Interviewer: The target is a DUF6287 domain-containing protein from Streptococcus: MNIEEILAGDFSSIAGTWENDYEERLVFDDKGLVSETYQVTLTTALAEGGFLSTQFEPIRALVGGALIRFIPSGIDASNPDTQDRSKHFKDRIWLSQSNGDLAFAREFYYKID

The starting nanobody, numbered sequentially along its chain, is: EVQLVESGGGLVQPGGSLRLSCAASGFTLSSYFMSWVRQAPGKGLEWIGRINYRGDTYYNPSLKSLVTISRDNSKNTLYLQMNSLRAEDTATYYCARHEDNAVFHLFSPLAGIDYWGQGTTVTVSS

In silico complex, binder last:
Amino acid sequence: MNIEEILAGDFSSIAGTWENDYEERLVFDDKGLVSETYQVTLTTALAEGGFLSTQFEPIRALVGGALIRFIPSGIDASNPDTQDRSKHFKDRIWLSQSNGDLAFAREFYYKID
Amino acid sequence: EVQLVESGGGLVQPGGSLRLSCAASGFTLSSYFMSWVRQAPGKGLEWIGRINYRGDTYYNPSLKSLVTISRDNSKNTLYLQMNSLRAEDTATYYCARHEDNAVFHLFSPLAGIDYWGQGTTVTVSS
């Protein structure tokens, strides 16, 4: 996972299929999210703490999105309000609608291919 | 071209049972998360349940005891078995395909639907 390349619009380092413990999937190619209903936009992207945060949003609506975080292996994405309970030795992706006091381990996506 | 065609709707007496079918074409049914959704007259959409590509099923808790979702991969067909039907089960019933990238735990059980069937109408009346 290369967050500098992603920030520049090159998603090649994360191309493939990612799955969480709910069996929900995210599919990326070199150009971004492979979806007809959602998109990952970089207009509000922030690279901070060694990981990238940006928007996961419906293509046809201005509301109803989530924060998506691209977290390289070895990076702890914890902050004062949230504990990163993921497998820190892996690249992972996390979606949330809030920074709640828990990052549930089952919500993190790991590459399956 | 992707198509979903529901069938098996009709008039049924209270307490009766009915099995709906959804014939899929243009894609392999077992490669997608598939849902049954209904809409009663003058109401919003109500999610009934979902089947994943492995065949595991998930249900709306309020309907869990009344419905069973299954599929026949050799016929590329999804089924909804409904039992102990009541007047409030009168609705148009849709099958729907979820794209990958659906995030059910954040948005809704209706997240990421990219194709809908035309629907089949069930009327429960004495």

Designer: Every structure and outcome here is computed by a predictive model rather than measured.

Interviewer: What does H105L do to the binder?

Designer: The modelled interaction gets much weaker. H105, in the binder's CDR3 loop, lies against target Y22, E24 and E107 and hydrogen-bonds to E24 through both side chain and backbone. The variant has no reliable pose, but leucine cannot make that side-chain bond, and this acidic patch probably suits histidine's polar ring.

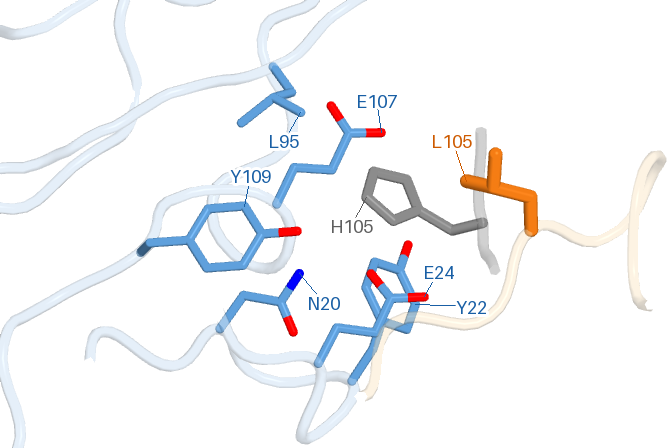
H105L is laid onto the earlier pose, with the old side chain gray, the new one orange and target residues, including Y22, E24 and E107, blue. Only one of the repeated predictions is pictured each time, with dashes for its possible hydrogen bonds; the text follows the consensus of the predictions, so the two can differ.

Interviewer: How about E99T/L106V?

Designer: Predicted affinity falls sharply. In the template, our best design so far, E99 hydrogen-bonds to target S35 and T37, while L106 rests on target L95 and S96. Both replacements are shorter and may not reach, though the pose is uncertain and neither swap can be blamed alone.

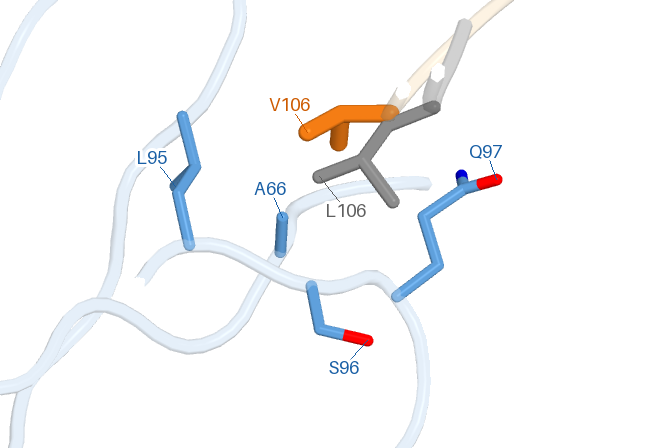
L106V is shown with target A66, L95, S96 and Q97.

Interviewer: What happens with F104L?

Designer: It is expected to be a weaker binder. F104 in CDR3 leans on target E24 and bonds to it through its own backbone. Leucine could keep that bond, so the broad aromatic face may be what matters, but the variant cannot be placed with confidence.

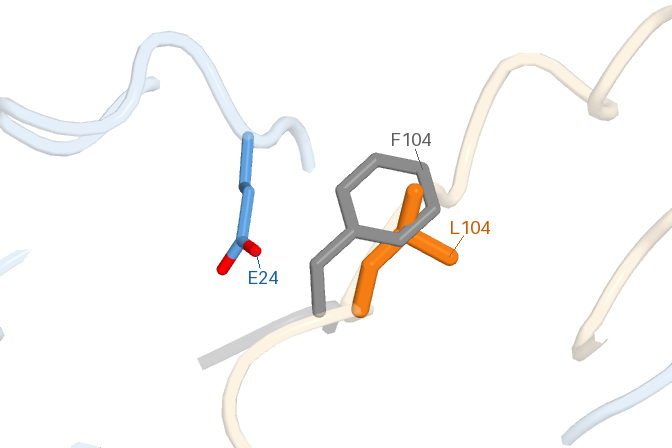
F104L appears beside target E24.

Interviewer: And the pair V103I/F104L?

Designer: Predicted affinity falls relative to the template. Binder V103 sits against the hydrophobic target residues F56 and L95. Isoleucine adds bulk there, but with no dependable pose, and F104L unfavorable on its own, its effect is unclear.

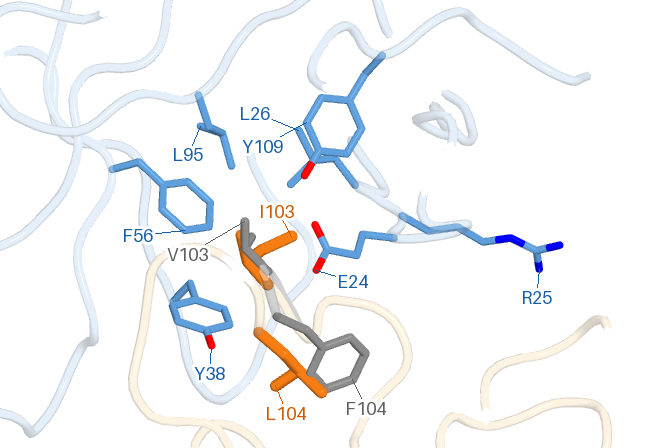
V103I/F104L is shown with target E24, F56 and L95.

Interviewer: What comes of L106S?

Designer: A much weaker modelled interaction. The binder's placement becomes uncertain, but a small polar serine probably cannot cover the target strand at L95 and S96 as leucine does.

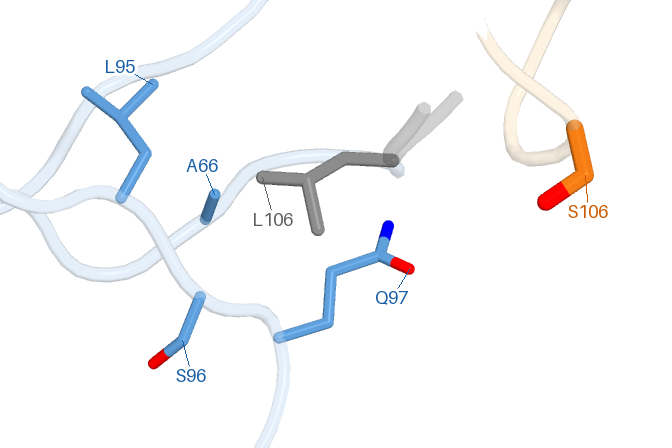
L106S is overlaid on the earlier pose near target L95 and S96.

Interviewer: How does D100W fare?

Designer: Predicted affinity drops steeply. D100 in CDR3 lies against target V27, between binder E99 and N101, which both hydrogen-bond to the target. Tryptophan may be too bulky to leave that stretch in place, although no trustworthy pose is available to show it.

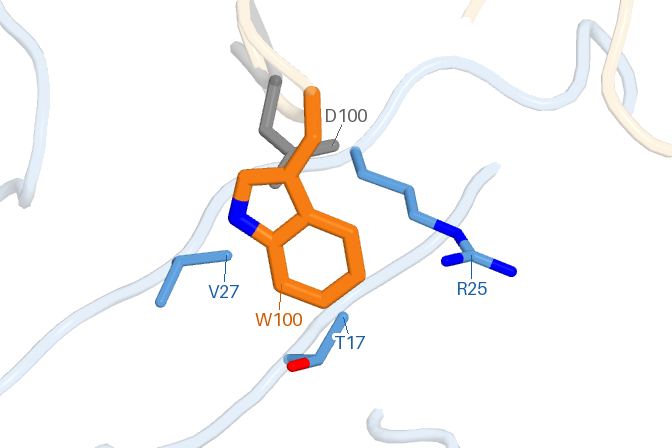
D100W is drawn with target T17, R25 and V27.

Interviewer: What about H105L/L106D?

Designer: That is expected to be a far weaker binder, and its pose is unresolved. It removes the histidine that bonds to target E24 and puts a carboxylate where leucine meets target L95. Burying a charge is usually costly, but H105L alone already brings a large loss.

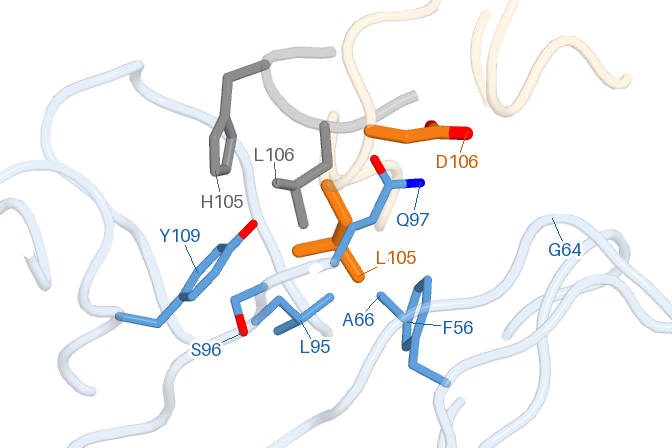
H105L/L106D is laid onto the earlier pose near target L95, S96 and Y109.

Interviewer: What is the result of Y53K/V103L?

Designer: The modelled interaction weakens greatly. Y53, in CDR2, hydrogen-bonds to target E19 and R25 and lies along R25. Lysine trades its ring for a flexible charged chain, while leucine reshapes the side chain facing target F56 and L95. Without a settled pose, the contacts cannot say which matters.

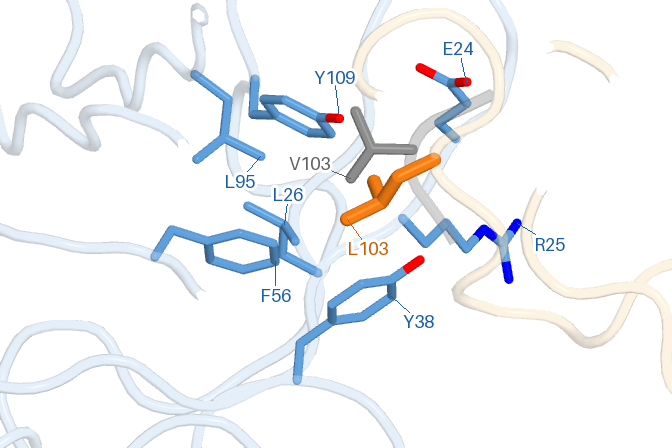
V103L is shown among target L26, Y38, F56 and L95.

Interviewer: And D100S?

Designer: Predicted affinity rises, and this becomes the template. Where aspartate rests on target V27, serine only grazes R25 and V27, and the backbone of binder L106 gains a hydrogen bond to target Q97. Serine's own contacts do not explain the gain; it may help the loop settle in this particular design.

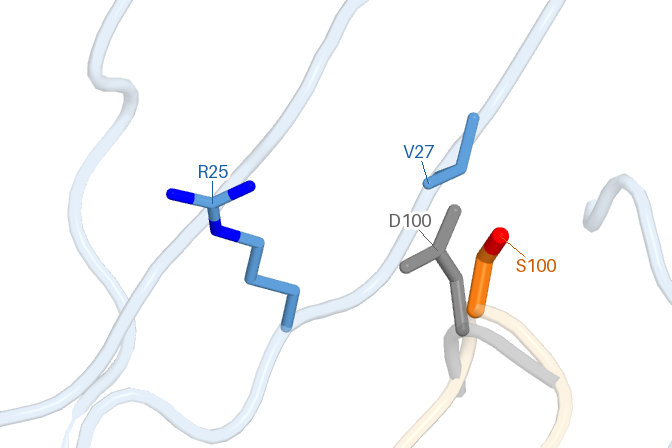
D100S appears with target R25 and V27.

Interviewer: What does N52H/H105N give?

Designer: A large fall in predicted affinity. In the template, N52 of CDR2 hydrogen-bonds to target E23, and H105 bonds to target E24 while touching E107 and Y109. Both replacements can form hydrogen bonds, so shape may matter as well as polarity, but the pose is unreliable and the effects are inseparable.

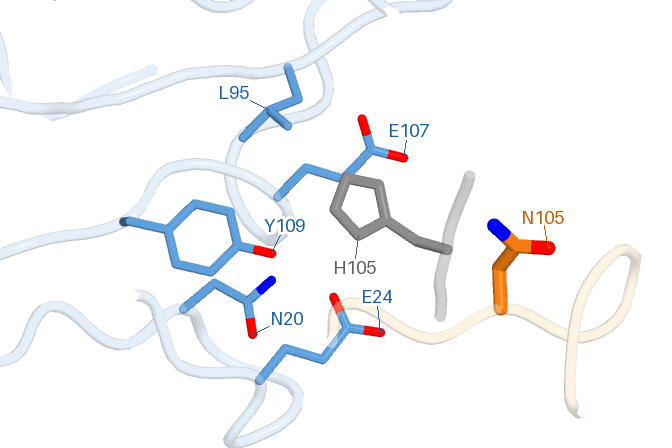
H105N is superimposed on the earlier pose by target E24, E107 and Y109.

Interviewer: How does Y53R/A111N turn out?

Designer: The modelled interaction gets stronger, so both swaps join the template. Tyrosine at this stage just lies against target R25. Arginine keeps that contact despite the like charge, forms salt bridges with target E19 and E23, and hydrogen-bonds to the E23 backbone. In CDR3, N111 settles against target Y38 and P58, where alanine only skims Y38. Binder E99 and N101 lose some packing, and either swap could supply the net gain.

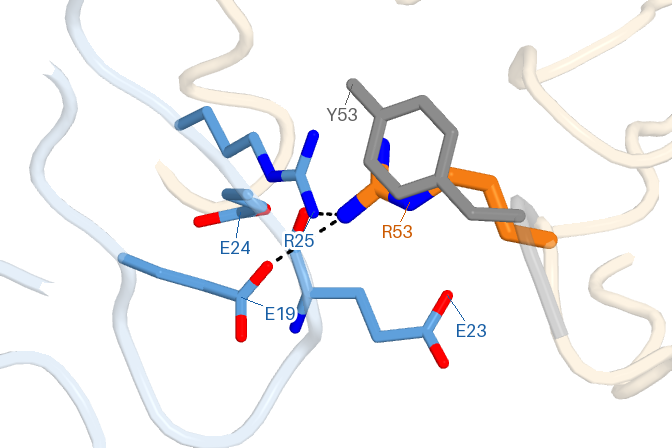
Y53R is shown with target E19, E23, E24 and R25.

Interviewer: What if S100D puts the aspartate back?

Designer: Predicted affinity is essentially unchanged, and the template keeps serine. Either residue now only brushes target R25 and V27, which suggests that serine's earlier advantage depends on the surrounding sequence.

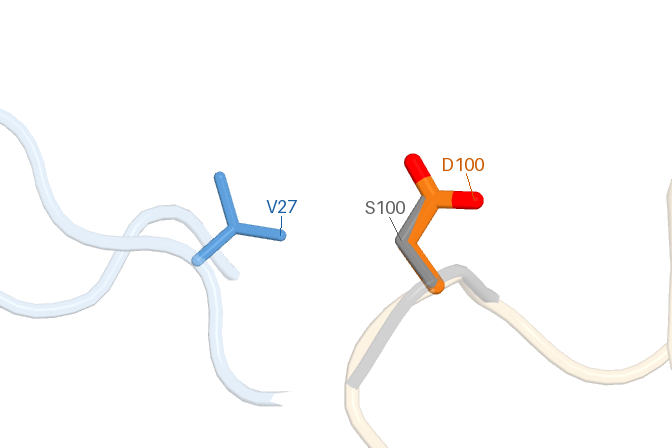
S100D is drawn next to target V27.

Interviewer: What happens in the trial of V103L/F104L?

Designer: This one is expected to be a weaker binder. L103 keeps target F56 but exchanges L95 for L26 and Y38. L104 retains the backbone bond to target E24 without the ring's packing. Binder E99 also loses its bonds to target S35 and T37, and new CDR2 contacts apparently do not compensate. F104L could account for the decline, as it is unfavorable alone.

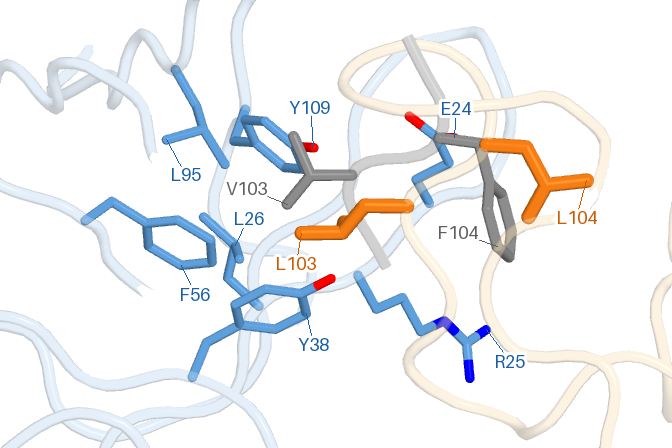
V103L/F104L appears with target E24, L26, Y38, F56 and L95.

Interviewer: How about N52S?

Designer: Predicted affinity goes up, and the swap is carried forward. In the current template, asparagine hardly touches target E23, whereas serine hydrogen-bonds to it. Binder R54 also gains a bond to the backbone of target D21. The smaller residue may let CDR2 sit closer, even though binder D56 now approaches the like charge of target E23.

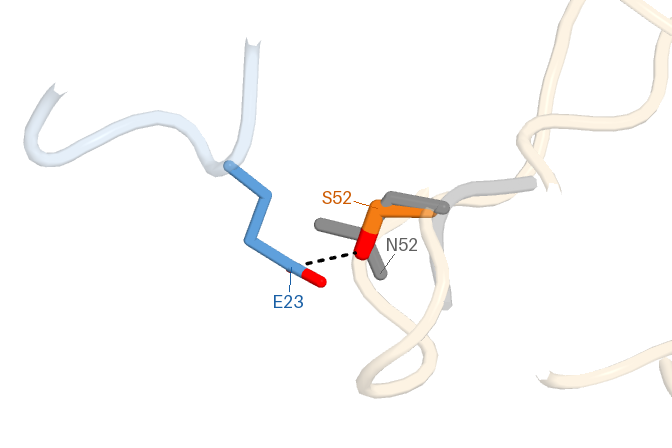
N52S is shown beside target E23.

Interviewer: What does F107S do?

Designer: It makes the modelled interaction much weaker. The ring of F107, in CDR3, spans target Y38, F56, P58, G65 and A66, while serine manages just a glancing contact with Y38. Leaving this largely hydrophobic patch uncovered probably costs far more than binder L106 recovers by reaching target A66.

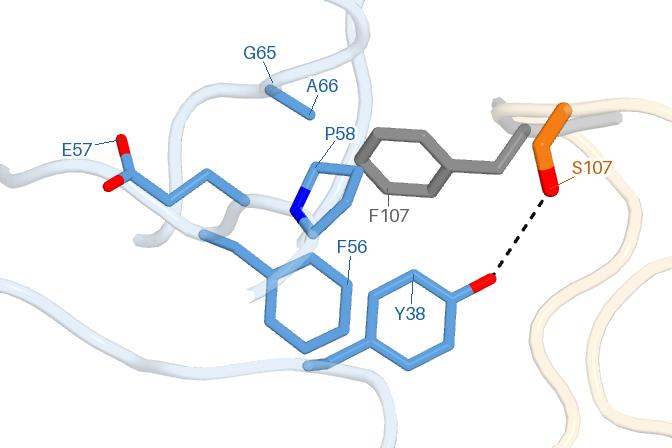
F107S is drawn among target Y38, F56, P58, G65 and A66.

Interviewer: And F33R/S100I?

Designer: Predicted affinity falls a long way. F33, in CDR1, rests on target E23; arginine only grazes E23 and E24, forming no salt bridge despite its charge. Isoleucine, like serine, scarcely meets target R25 and V27. Some packing appears elsewhere, but binder A102 loses its backbone bond with target R25, and R54 its bond to target D21. Either swap might cause that shift.

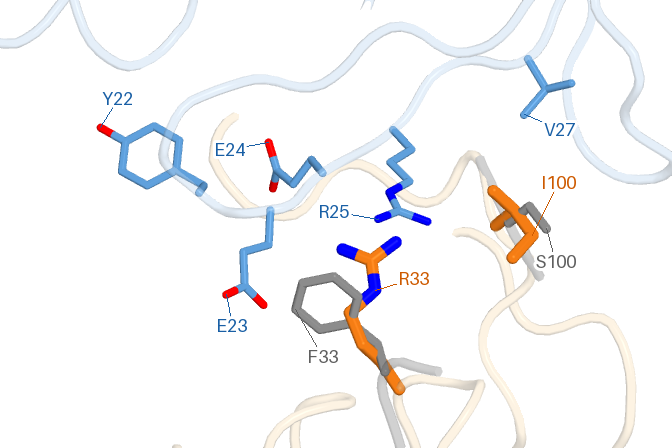
F33R/S100I is shown with target E23, E24, R25 and V27.

Interviewer: Where does R53H land?

Designer: The modelled interaction stays about as strong, and arginine remains in the template. Histidine gives up the salt bridges but still hydrogen-bonds to target E23 and lies against E23 and R25. Those shared contacts may be enough, or relief from repulsion with R25 may offset the loss.

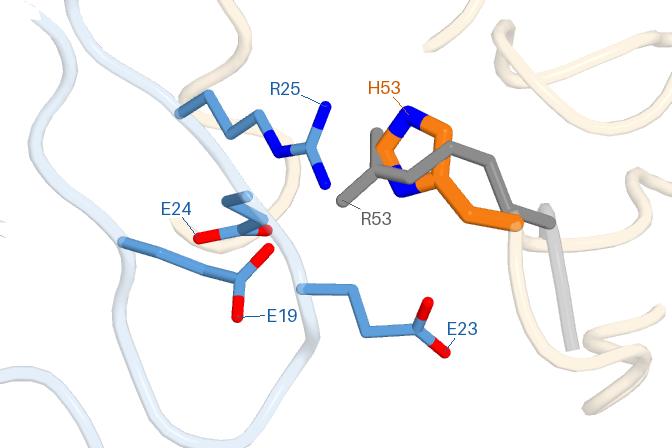
R53H appears near target E19, E23 and R25.

Interviewer: What about E99P/L106I?

Designer: It is expected to be a much weaker binder. Proline loses the glutamate's bonds to target S35 and T37, and binder N101 lets go of the backbone at target V27 and V34, bonding to S35 instead. I106 keeps target L95 and S96 and adds A66 and Q97. That points toward proline disturbing the loop, though the trial does not isolate it.

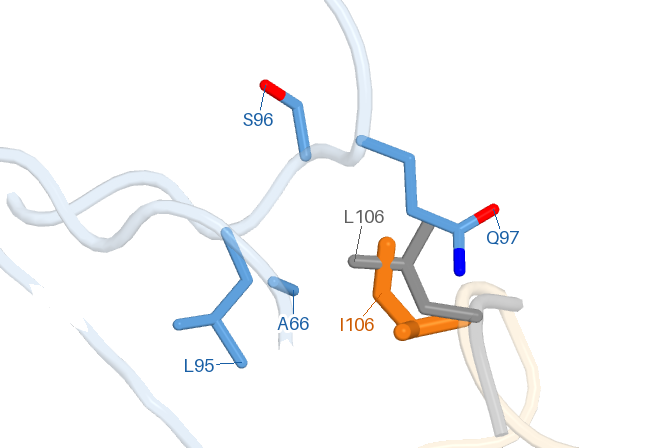
L106I is drawn with target A66, L95, S96 and Q97.

Interviewer: How does A102P fare?

Designer: Predicted affinity drops sharply. A102 in CDR3 touches target E24, and its backbone hydrogen-bonds to target Y109 and to the backbone of R25. Proline makes only faint contact with E24 and R25. It has no amide hydrogen and restricts the chain, which likely breaks the pairing; nearby binder E99 and N101 lose bonds too.

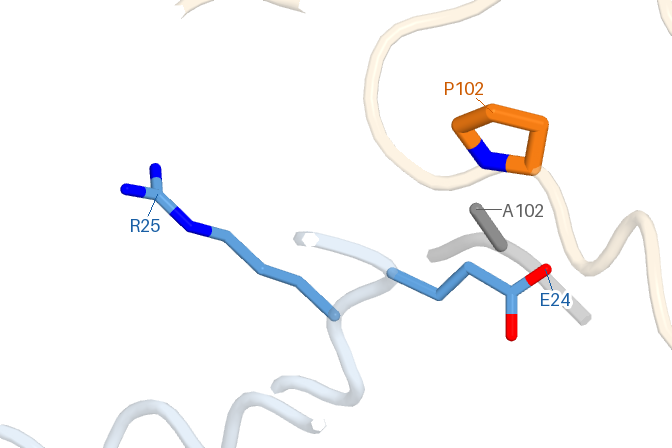
A102P is shown beside target E24 and R25.

Interviewer: Which design is best overall?

Designer: The one carrying N52S/Y53R/D100S/A111N, expected to be a much stronger binder than the start: EVQLVESGGGLVQPGGSLRLSCAASGFTLSSYFMSWVRQAPGKGLEWIGRISRRGDTYYNPSLKSLVTISRDNSKNTLYLQMNSLRAEDTATYYCARHESNAVFHLFSPLNGIDYWGQGTTVTVSS

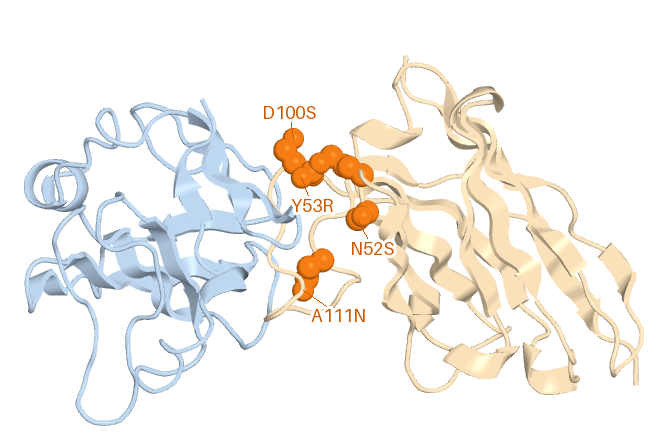
The final complex shows the target in pale blue and the binder in pale orange, with side chains that differ from the start as orange spheres.

Interviewer: So what does this target want from a binder?

Designer: The predictions favor a CDR3 that combines hydrogen bonding with hydrophobic cover. On the polar side, binder E99 reaches target S35 and T37, N101 bonds to the target backbone at V27 and V34, A102 pairs with target R25, and H105 offers a polar ring to target E24. For cover, they favor valine at 103 against target F56 and L95, phenylalanine at 104 over target E24, leucine at 106 on target L95 and S96, and phenylalanine at 107 across the patch around target Y38 and F56.

In CDR2, they favor partners for target E23: a small serine at 52, and arginine or histidine at 53. Binder F33 is best kept beside them. Asparagine at 111 fits against target Y38 and P58, although its separate contribution is unknown, and position 100 accepts a small residue, serine or aspartate.

The predictions argue against proline at 102, tryptophan at 100, leucine in place of the rings at 104 or 105, and serine at 106 or 107. Nor does a positive charge near the target's glutamates guarantee a salt bridge: the side chain also needs a position and shape that let it meet them.